Student: The target is a YjbF family lipoprotein from Gammaproteobacteria.

Target sequence: MGKQAAAIPYASVNLSIGRAGGLLILAEKTDDLTFWQSSTRETVVFRDGYLASTQGLQGNLLYSRMGDGQSGPMALWRVADNGQTLHYAVERGWRDAKGNTHAAQGEASFECEAEPEPRELPLTTLDLTRCVESVAWTDGAKTRSVVWREPATGRIWAGDVAAWPGGLRVTWDVARPWW

Starting minibinder: HFYIIIKLLKFQHKNIDKENKEEELKKLLKELIKEYGKEEIKEYEKDIIEFLEDYFDDDIVKAFLEMIK

Modelled complex:
Amino acid sequence: MGKQAAAIPYASVNLSIGRAGGLLILAEKTDDLTFWQSSTRETVVFRDGYLASTQGLQGNLLYSRMGDGQSGPMALWRVADNGQTLHYAVERGWRDAKGNTHAAQGEASFECEAEPEPRELPLTTLDLTRCVESVAWTDGAKTRSVVWREPATGRIWAGDVAAWPGGLRVTWDVARPWW
Amino acid sequence: HFYIIIKLLKFQHKNIDKENKEEELKKLLKELIKEYGKEEIKEYEKDIIEFLEDYFDDDIVKAFLEMIK
């Protein structure tokens, strides 16, 4: 996987959902959104490098609202960089593999480790801060997601997230960044 | 290469809370058909229908199918 990413000069991420995975290439960047596509047209949308929606998969995240929805996760998460736990409301909508549409509301807590740790990425190794988003959903479900962020910028280089309660894990590592 | 779906996803992200987004979506669909041509749009019909089913309803799917008929 690192070998394939090294041969491709475009911005790219190595992403997995369940047992499926592969290299996604940046197709478009608009405002705080980036659009990443596989060779078979699966599409993943990030907002500030965090999972926002998917298209073309068996189950798809349709939307993800954090806080009041006005700020992306980089702006929202700046408080946690001081070692403080941040709390915010979340809402997610998804279509499951059977075609049924769902929505859920929850309360997230977001907290970062005090010290960065080295993380191997497809093309480099960086010291990244590990942060955890824990969501208590109103139906009683709980999910836990992890992002690895660059200390100086808050840029997300890797993630391991629960897209919705009961859904498959989405994991990714940035190979070539779009910034 | 699959910029049609990206334009639809941009629309969805920009318009998630807006009223009358169905009419604006119909305008976008007509603009996409004009820009790319019916033949290219039909090539991606399944992907476009999937998007419309995910975010909208059967009335929009029917309208799109009529546009490319």

All structures and outcomes here are computed, not measured in an experiment.

How does the binder mutation L9M fare?

Tutor: It comes out behind the starting design in the prediction. L9, in the binder's first helix, rests against target F35, T43 and Q55. Methionine keeps F35 and Q55 but trades T43 for V45. Farther along, binder I16 leaves target Y63, and binder D17 loses its salt bridge to target R65. The longer, more flexible side chain may seat the helix differently. The starting design remains our reference.

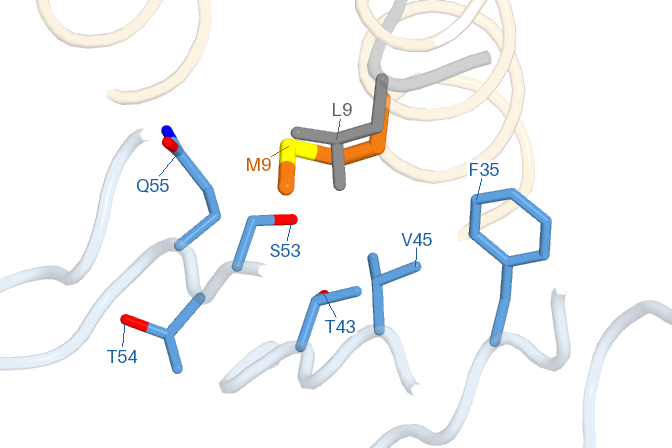
L9M near target F35, T43, V45 and Q55, with the old side chain gray, the new one orange and target residues blue. These views use one predicted model apiece and draw its polar contacts as dashes; the text goes by what most predictions agree on, which may be fewer bonds.

Student: What about H1M/F2Y, in the binder's opening loop?

Tutor: This design comes out ahead in the prediction and becomes the reference. H1 only grazes target Q37, whereas M1 lies against the nonpolar I25 and A27. Y2 keeps phenylalanine's backbone hydrogen bond to target Q37 and its contact with R41, adds packing against Q37 and S39, and hydrogen bonds to the S39 backbone, plausibly through its new hydroxyl. Both mutations add contacts, so neither can take the credit alone.

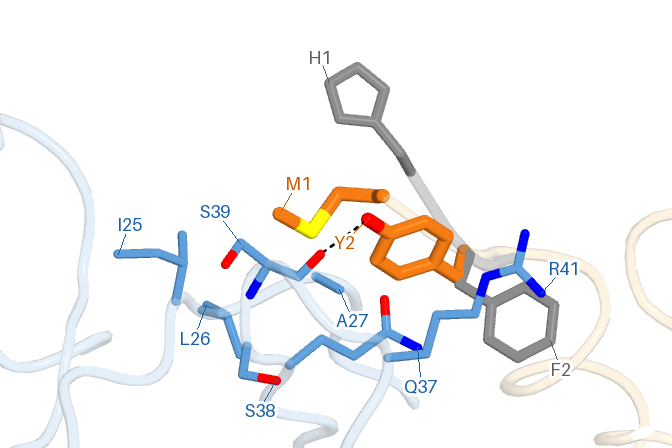
H1M/F2Y beside target I25, A27, Q37, S39 and R41.

Student: With those carried forward, what does Y44F/F51L do in the third helix?

Tutor: The prediction puts it far behind. Binder residue 44 leans on target R41 with or without its hydroxyl, and residue 51 only brushes target Q55 either way. Elsewhere, binder Y2, I5 and H13 lose packing against target S39, R41 and A52, respectively. The mutated residues' own contacts don't explain so large a drop.

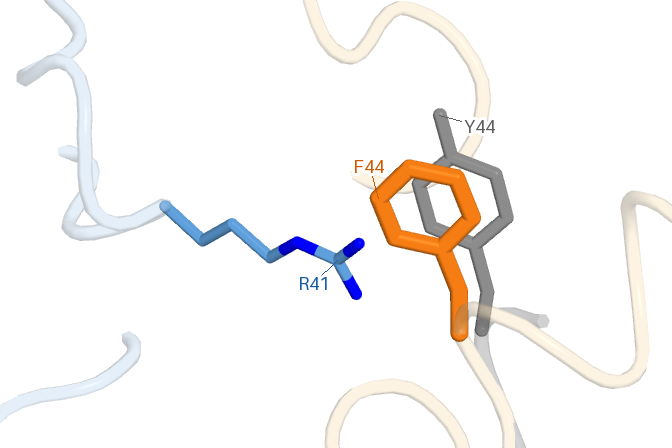
Y44F next to target R41.

Student: And D17R/E43M?

Tutor: It comes out far behind, and the prediction cannot place the binder with confidence. In the reference, D17, in the loop after the first helix, forms a salt bridge with target R65, while E43, in the third helix, has a backbone hydrogen bond with target R41. Arginine at 17 would face a like charge, and methionine removes an acid near R41. Either could be responsible.

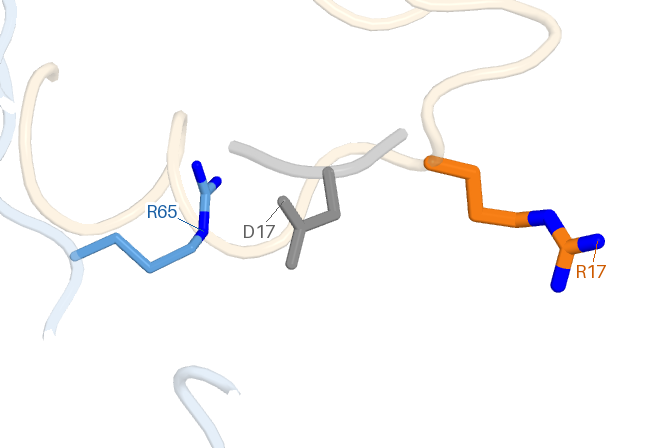
D17R near target R65, with the variant overlaid on the reference's pose.

Student: How does Y3F compare, at the start of the first helix?

Tutor: It lands behind the reference in the prediction. Both rings make only glancing contact with target A27 and E28, so the contacts offer no explanation for the cost of removing the hydroxyl.

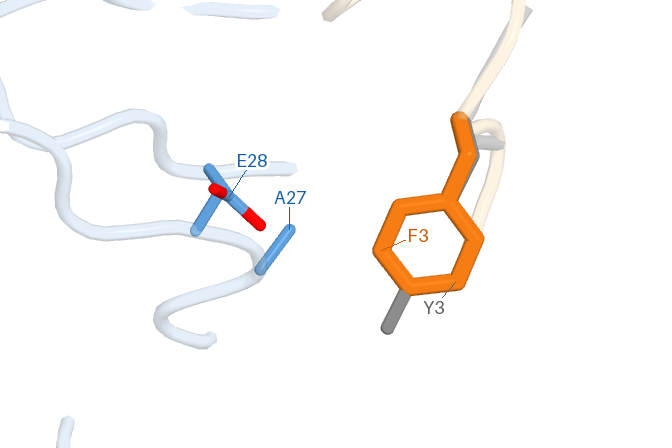
Y3F alongside target A27 and E28.

Student: What happens with I5V/I16V?

Tutor: In the prediction, the pair comes out behind. Binder I5, in the first helix, sits against target R41, and I16, in the following loop, against target Y63. Each valine is a carbon shorter, loses that packing and merely skims the target. Binder K10 also loses its hydrogen bond to target T30. Reach seems to matter, though we cannot tell at which position.

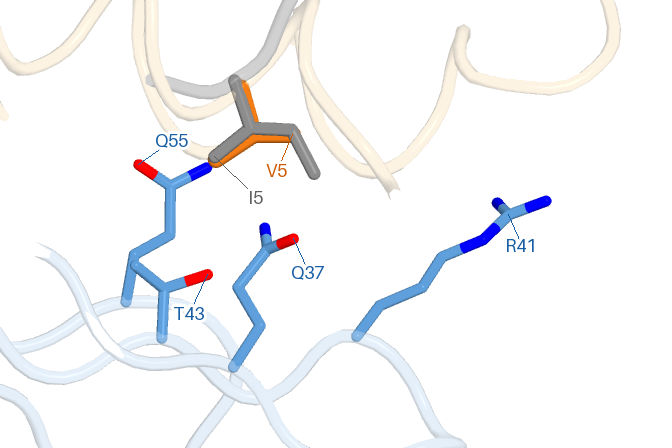
I5V among target Q37, R41, T43 and Q55.

Student: Where does Y2R/E50F land?

Tutor: Far behind in the prediction. R2 still touches target Q37 but gives up tyrosine's hydrogen bonds and its packing against S39 and R41. It also brings positive charge near that arginine. In the binder's third helix, E50 hydrogen bonds to target N60 and the G56 backbone, which a phenylalanine side chain cannot do, and F50 just grazes Q55. Polar anchors disappear at both sites, so the blame cannot be divided.

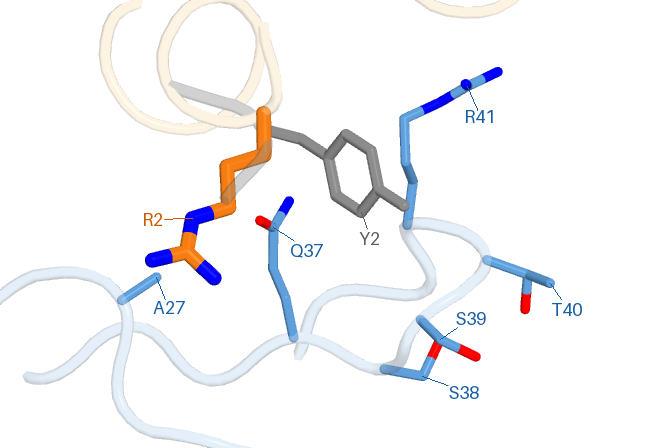
Y2R near target Q37, S39 and R41.

Student: What does the prediction make of I6A?

Tutor: It comes out behind. From the first helix, I6 covers target A27, E28, F35 and Q37. Alanine packs only against E28, with a backbone hydrogen bond to Q37, and binder M1 shifts from target I25 and A27 to S39. Isoleucine's bulk probably both fills this patch and helps position the opening loop.

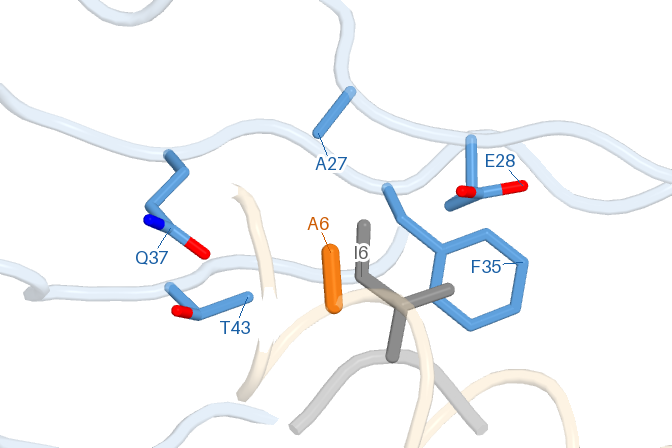
I6A facing target A27, E28, F35 and Q37.

Student: And I6P/D47V?

Tutor: This design also finishes behind in the prediction. P6 reaches target A27, E28, Q37 and T43 but misses F35, and proline can strain a helix. In the third helix, D47 has a salt bridge to target R41 and a backbone hydrogen bond with Q55, and V47 loses both. Losing F35 echoes I6A, but either mutation could contribute.

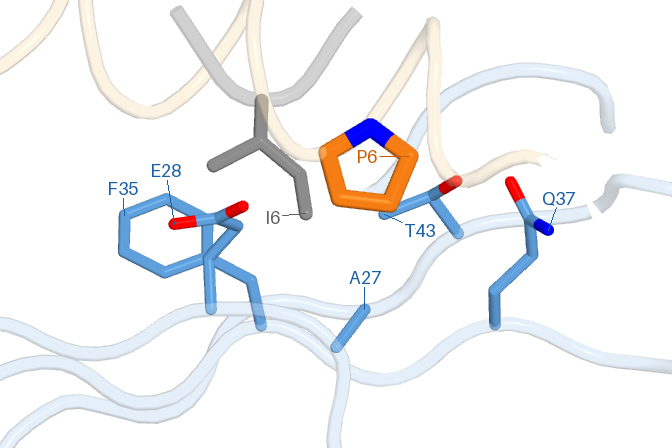
I6P with target A27, E28, F35, Q37 and T43.

Student: How about D47Q by itself?

Tutor: The prediction places it behind the reference. Glutamine preserves the backbone hydrogen bond with target Q55 but, being neutral, cannot form the salt bridge to R41. Binder I5 also slips off R41, and L9 off target F35. A short acid may hold that arginine in place better than a longer amide does.

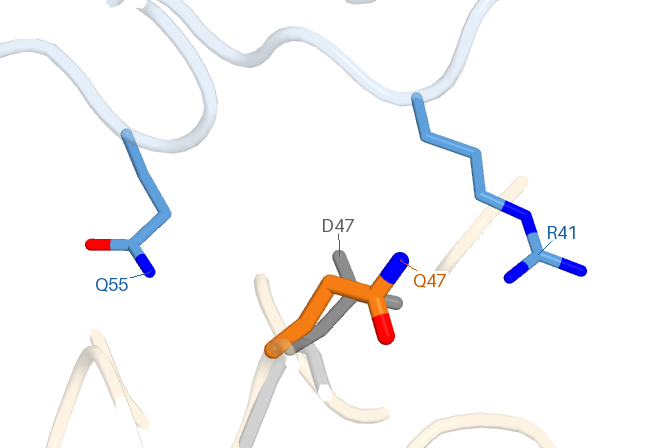
D47Q near target R41 and Q55.

Student: What comes of Y55T, farther along the third helix?

Tutor: It comes out behind in the prediction. Y55 lies against target L62 and hydrogen bonds to its backbone, while the much shorter threonine makes no lasting contact with the target. Binder Q12 picks up a bond to the L62 backbone, but D47 and E50 lose their hydrogen bonds to the target. Tyrosine's reach appears to help anchor this helix.

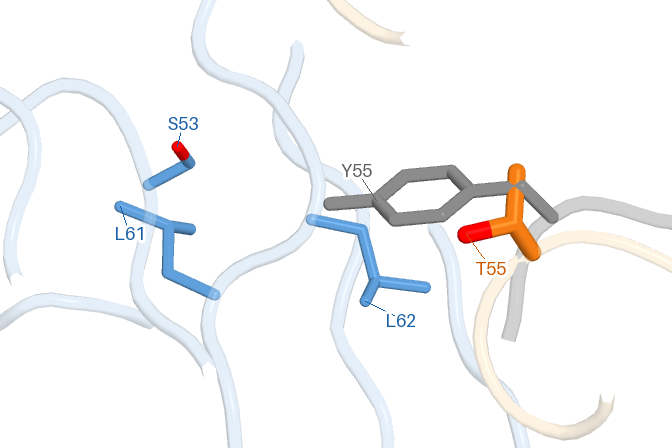
Y55T near target S53, L61 and L62.

Student: And its neighbor, with D54N?

Tutor: This one comes out ahead in the prediction and is the new reference. Asparagine keeps aspartate's packing against target L62 but gives up its salt bridge to R95. Binder E53 now forms a salt bridge with R95 instead, while binder E50 gains packing against target Q55, and L9 against target V45. Perhaps a neutral residue is more comfortable beside L62 when a neighboring acid can serve the arginine.

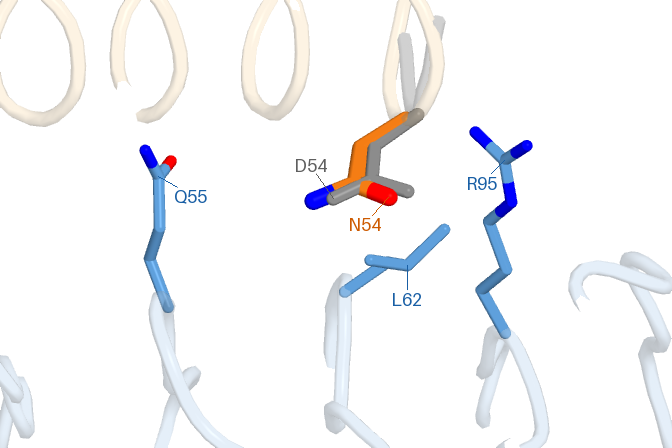
D54N beside target Q55, L62 and R95.

Student: So the reference now carries H1M/F2Y/D54N. What does adding H13Y/Y44W do?

Tutor: It leaves the design behind in the prediction. H13, in the first helix, nestles against target L33, V45 and A52 and hydrogen bonds to S53. Tyrosine retains only L33. W44 still rests on target R41, and binder Y2 and E43 gain polar contacts with that residue, though I5 loses its packing there. Position 13 shows the clearer loss, but this pair cannot isolate it.

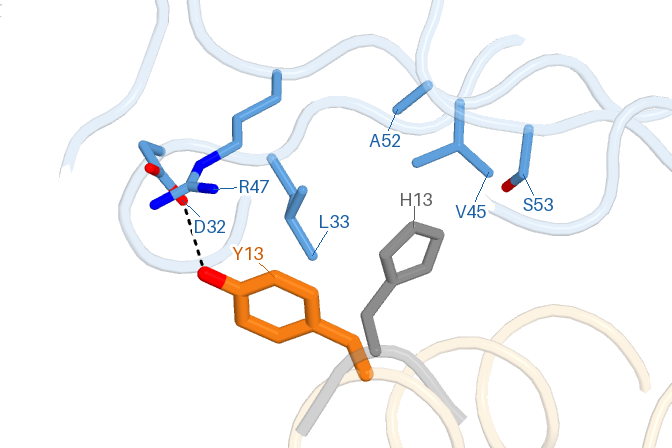
H13Y among target L33, V45, A52 and S53.

Student: Then what about H13Y alone?

Tutor: It falls far behind in the prediction, with no reliable placement on the target. That suggests tyrosine is too large for the niche where histidine both packs and bonds to target S53. The design with W44 fares less badly, possibly through its extra contacts around target R41, but that is uncertain.

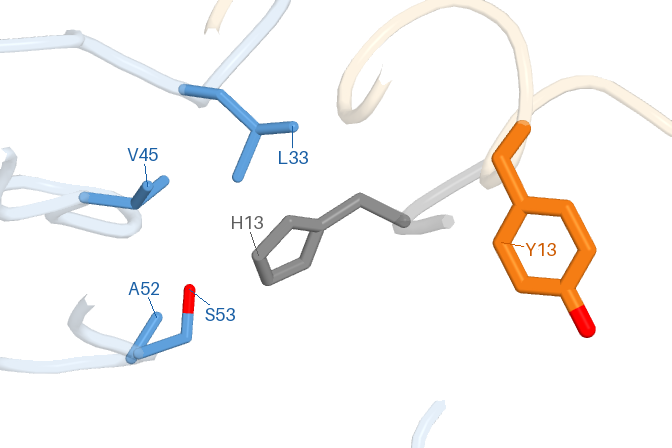
H13Y near target L33, V45, A52 and S53, with the variant overlaid on the reference's pose.

Student: How does Y55F do?

Tutor: Behind the reference is where the prediction puts it. The ring still meets target L62, but without the hydroxyl the bond to the L62 backbone is gone. Binder H13 also loses contact with target A52. Taken with Y55T, this suggests the position needs both a long ring and a hydrogen-bonding tip.

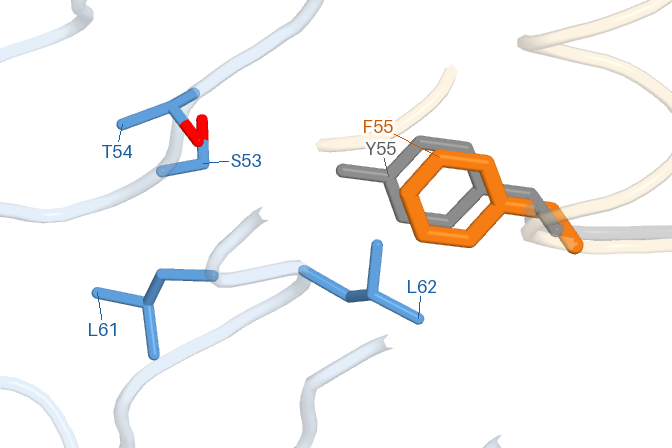
Y55F next to target S53, T54, L61 and L62.

Student: And N54L?

Tutor: It comes out far behind in the prediction. Leucine packs against target L62, as asparagine does, and also against R95. However, binder E50 loses its hydrogen bond to target N60 and its packing against Q55, and binder L9 leaves target V45. Since both aspartate and asparagine do better, this site seems to prefer a small polar residue to a hydrophobic one.

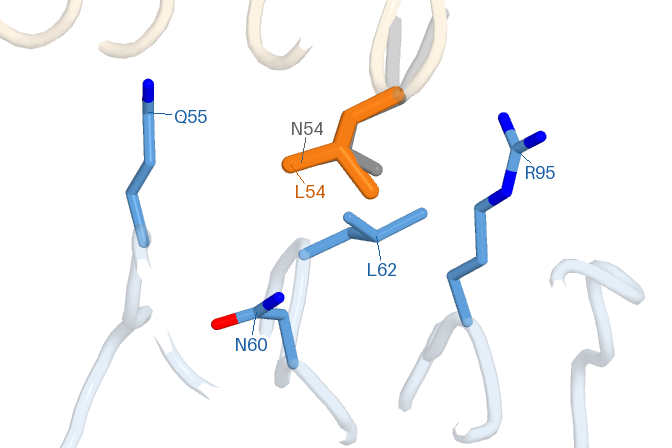
N54L among target Q55, N60, L62 and R95.

Student: What is the outcome for E43D/D47N?

Tutor: It comes out about level in the prediction, so the reference stays. N47 replaces the salt bridge to target R41 with a hydrogen bond and keeps the backbone bond with Q55. D43 keeps its own backbone bond with R41 and adds a salt bridge to it. The charge pairing moves one helical turn, which may explain why neutralizing position 47 is tolerated here but not in D47Q, although asparagine's shorter length could also matter.

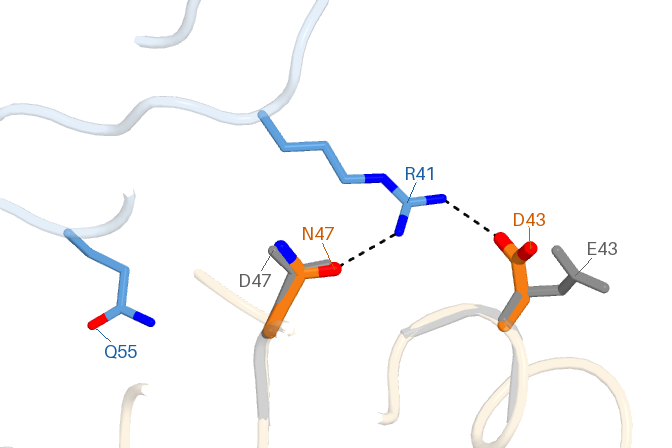
E43D/D47N beside target R41 and Q55.

Student: What about K10Q/D47Y?

Tutor: The prediction has it far behind. K10, in the first helix, packs against target E28, T30 and F35, forms a salt bridge with E28 and hydrogen bonds to T30. Glutamine keeps the T30 bond and the F35 contact but loses E28. Y47 packs against and hydrogen bonds to target R41, yet cannot pair with its charge. Losing charge pairs on both helices is a plausible cause, though their shares are unknown.

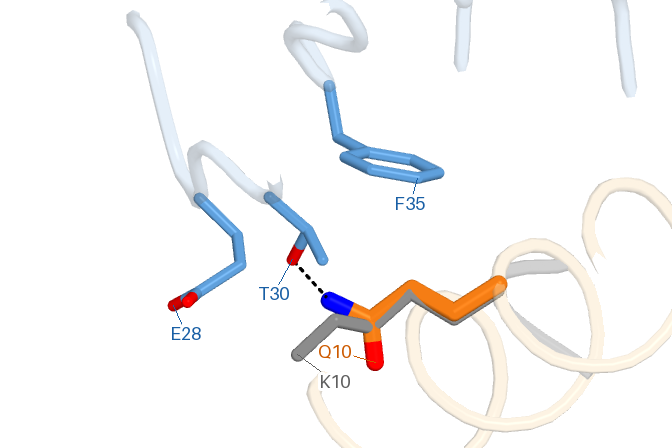
K10Q facing target E28, T30 and F35.

Student: Which design is best overall?

Tutor: The one carrying H1M/F2Y/D54N. It comes out far ahead of the start in the prediction, and its interface is modelled with confidence.

Final sequence: MYYIIIKLLKFQHKNIDKENKEEELKKLLKELIKEYGKEEIKEYEKDIIEFLENYFDDDIVKAFLEMIK

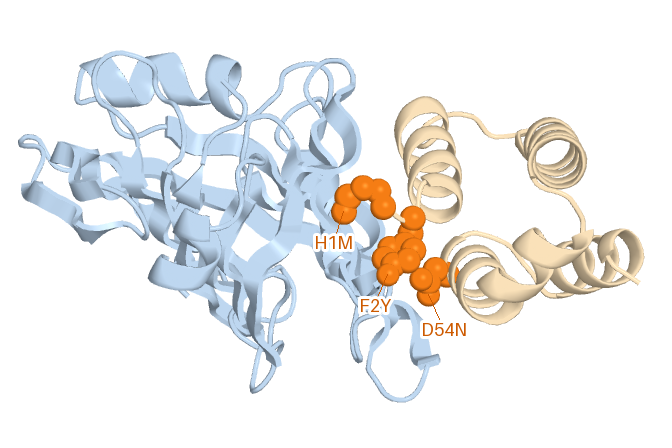
The whole final complex, with the target pale blue, the binder pale orange and the side chains that differ from the start as orange spheres.

Student: What does this target want from a binder?

Tutor: The predictions favor a first helix that fits closely against the target's strands, with branched hydrophobic I6 and L9 over target F35 and a compact, hydrogen-bonding H13 by target V45 and S53. In the opening loop they favor M1 with Y2, covering target I25, A27 and S39. On the third helix they favor a small, neutral, polar N54 and a tyrosine at 55 that reaches the backbone of target L62.

The favored designs also keep binder K10 against target E28, D17 against target R65, E50 bonded to target G56 and N60, and an acid at 47 or 43 paired with target R41, though much of that evidence comes from paired mutations.

The predictions argue against shrinking position 6 or 55, putting methionine at 9, tyrosine at 13 or leucine at 54, and removing the hydroxyl from Y3 or Y55. They also caution against leaving target R41 without an acidic partner or placing positive charge beside the target's arginines.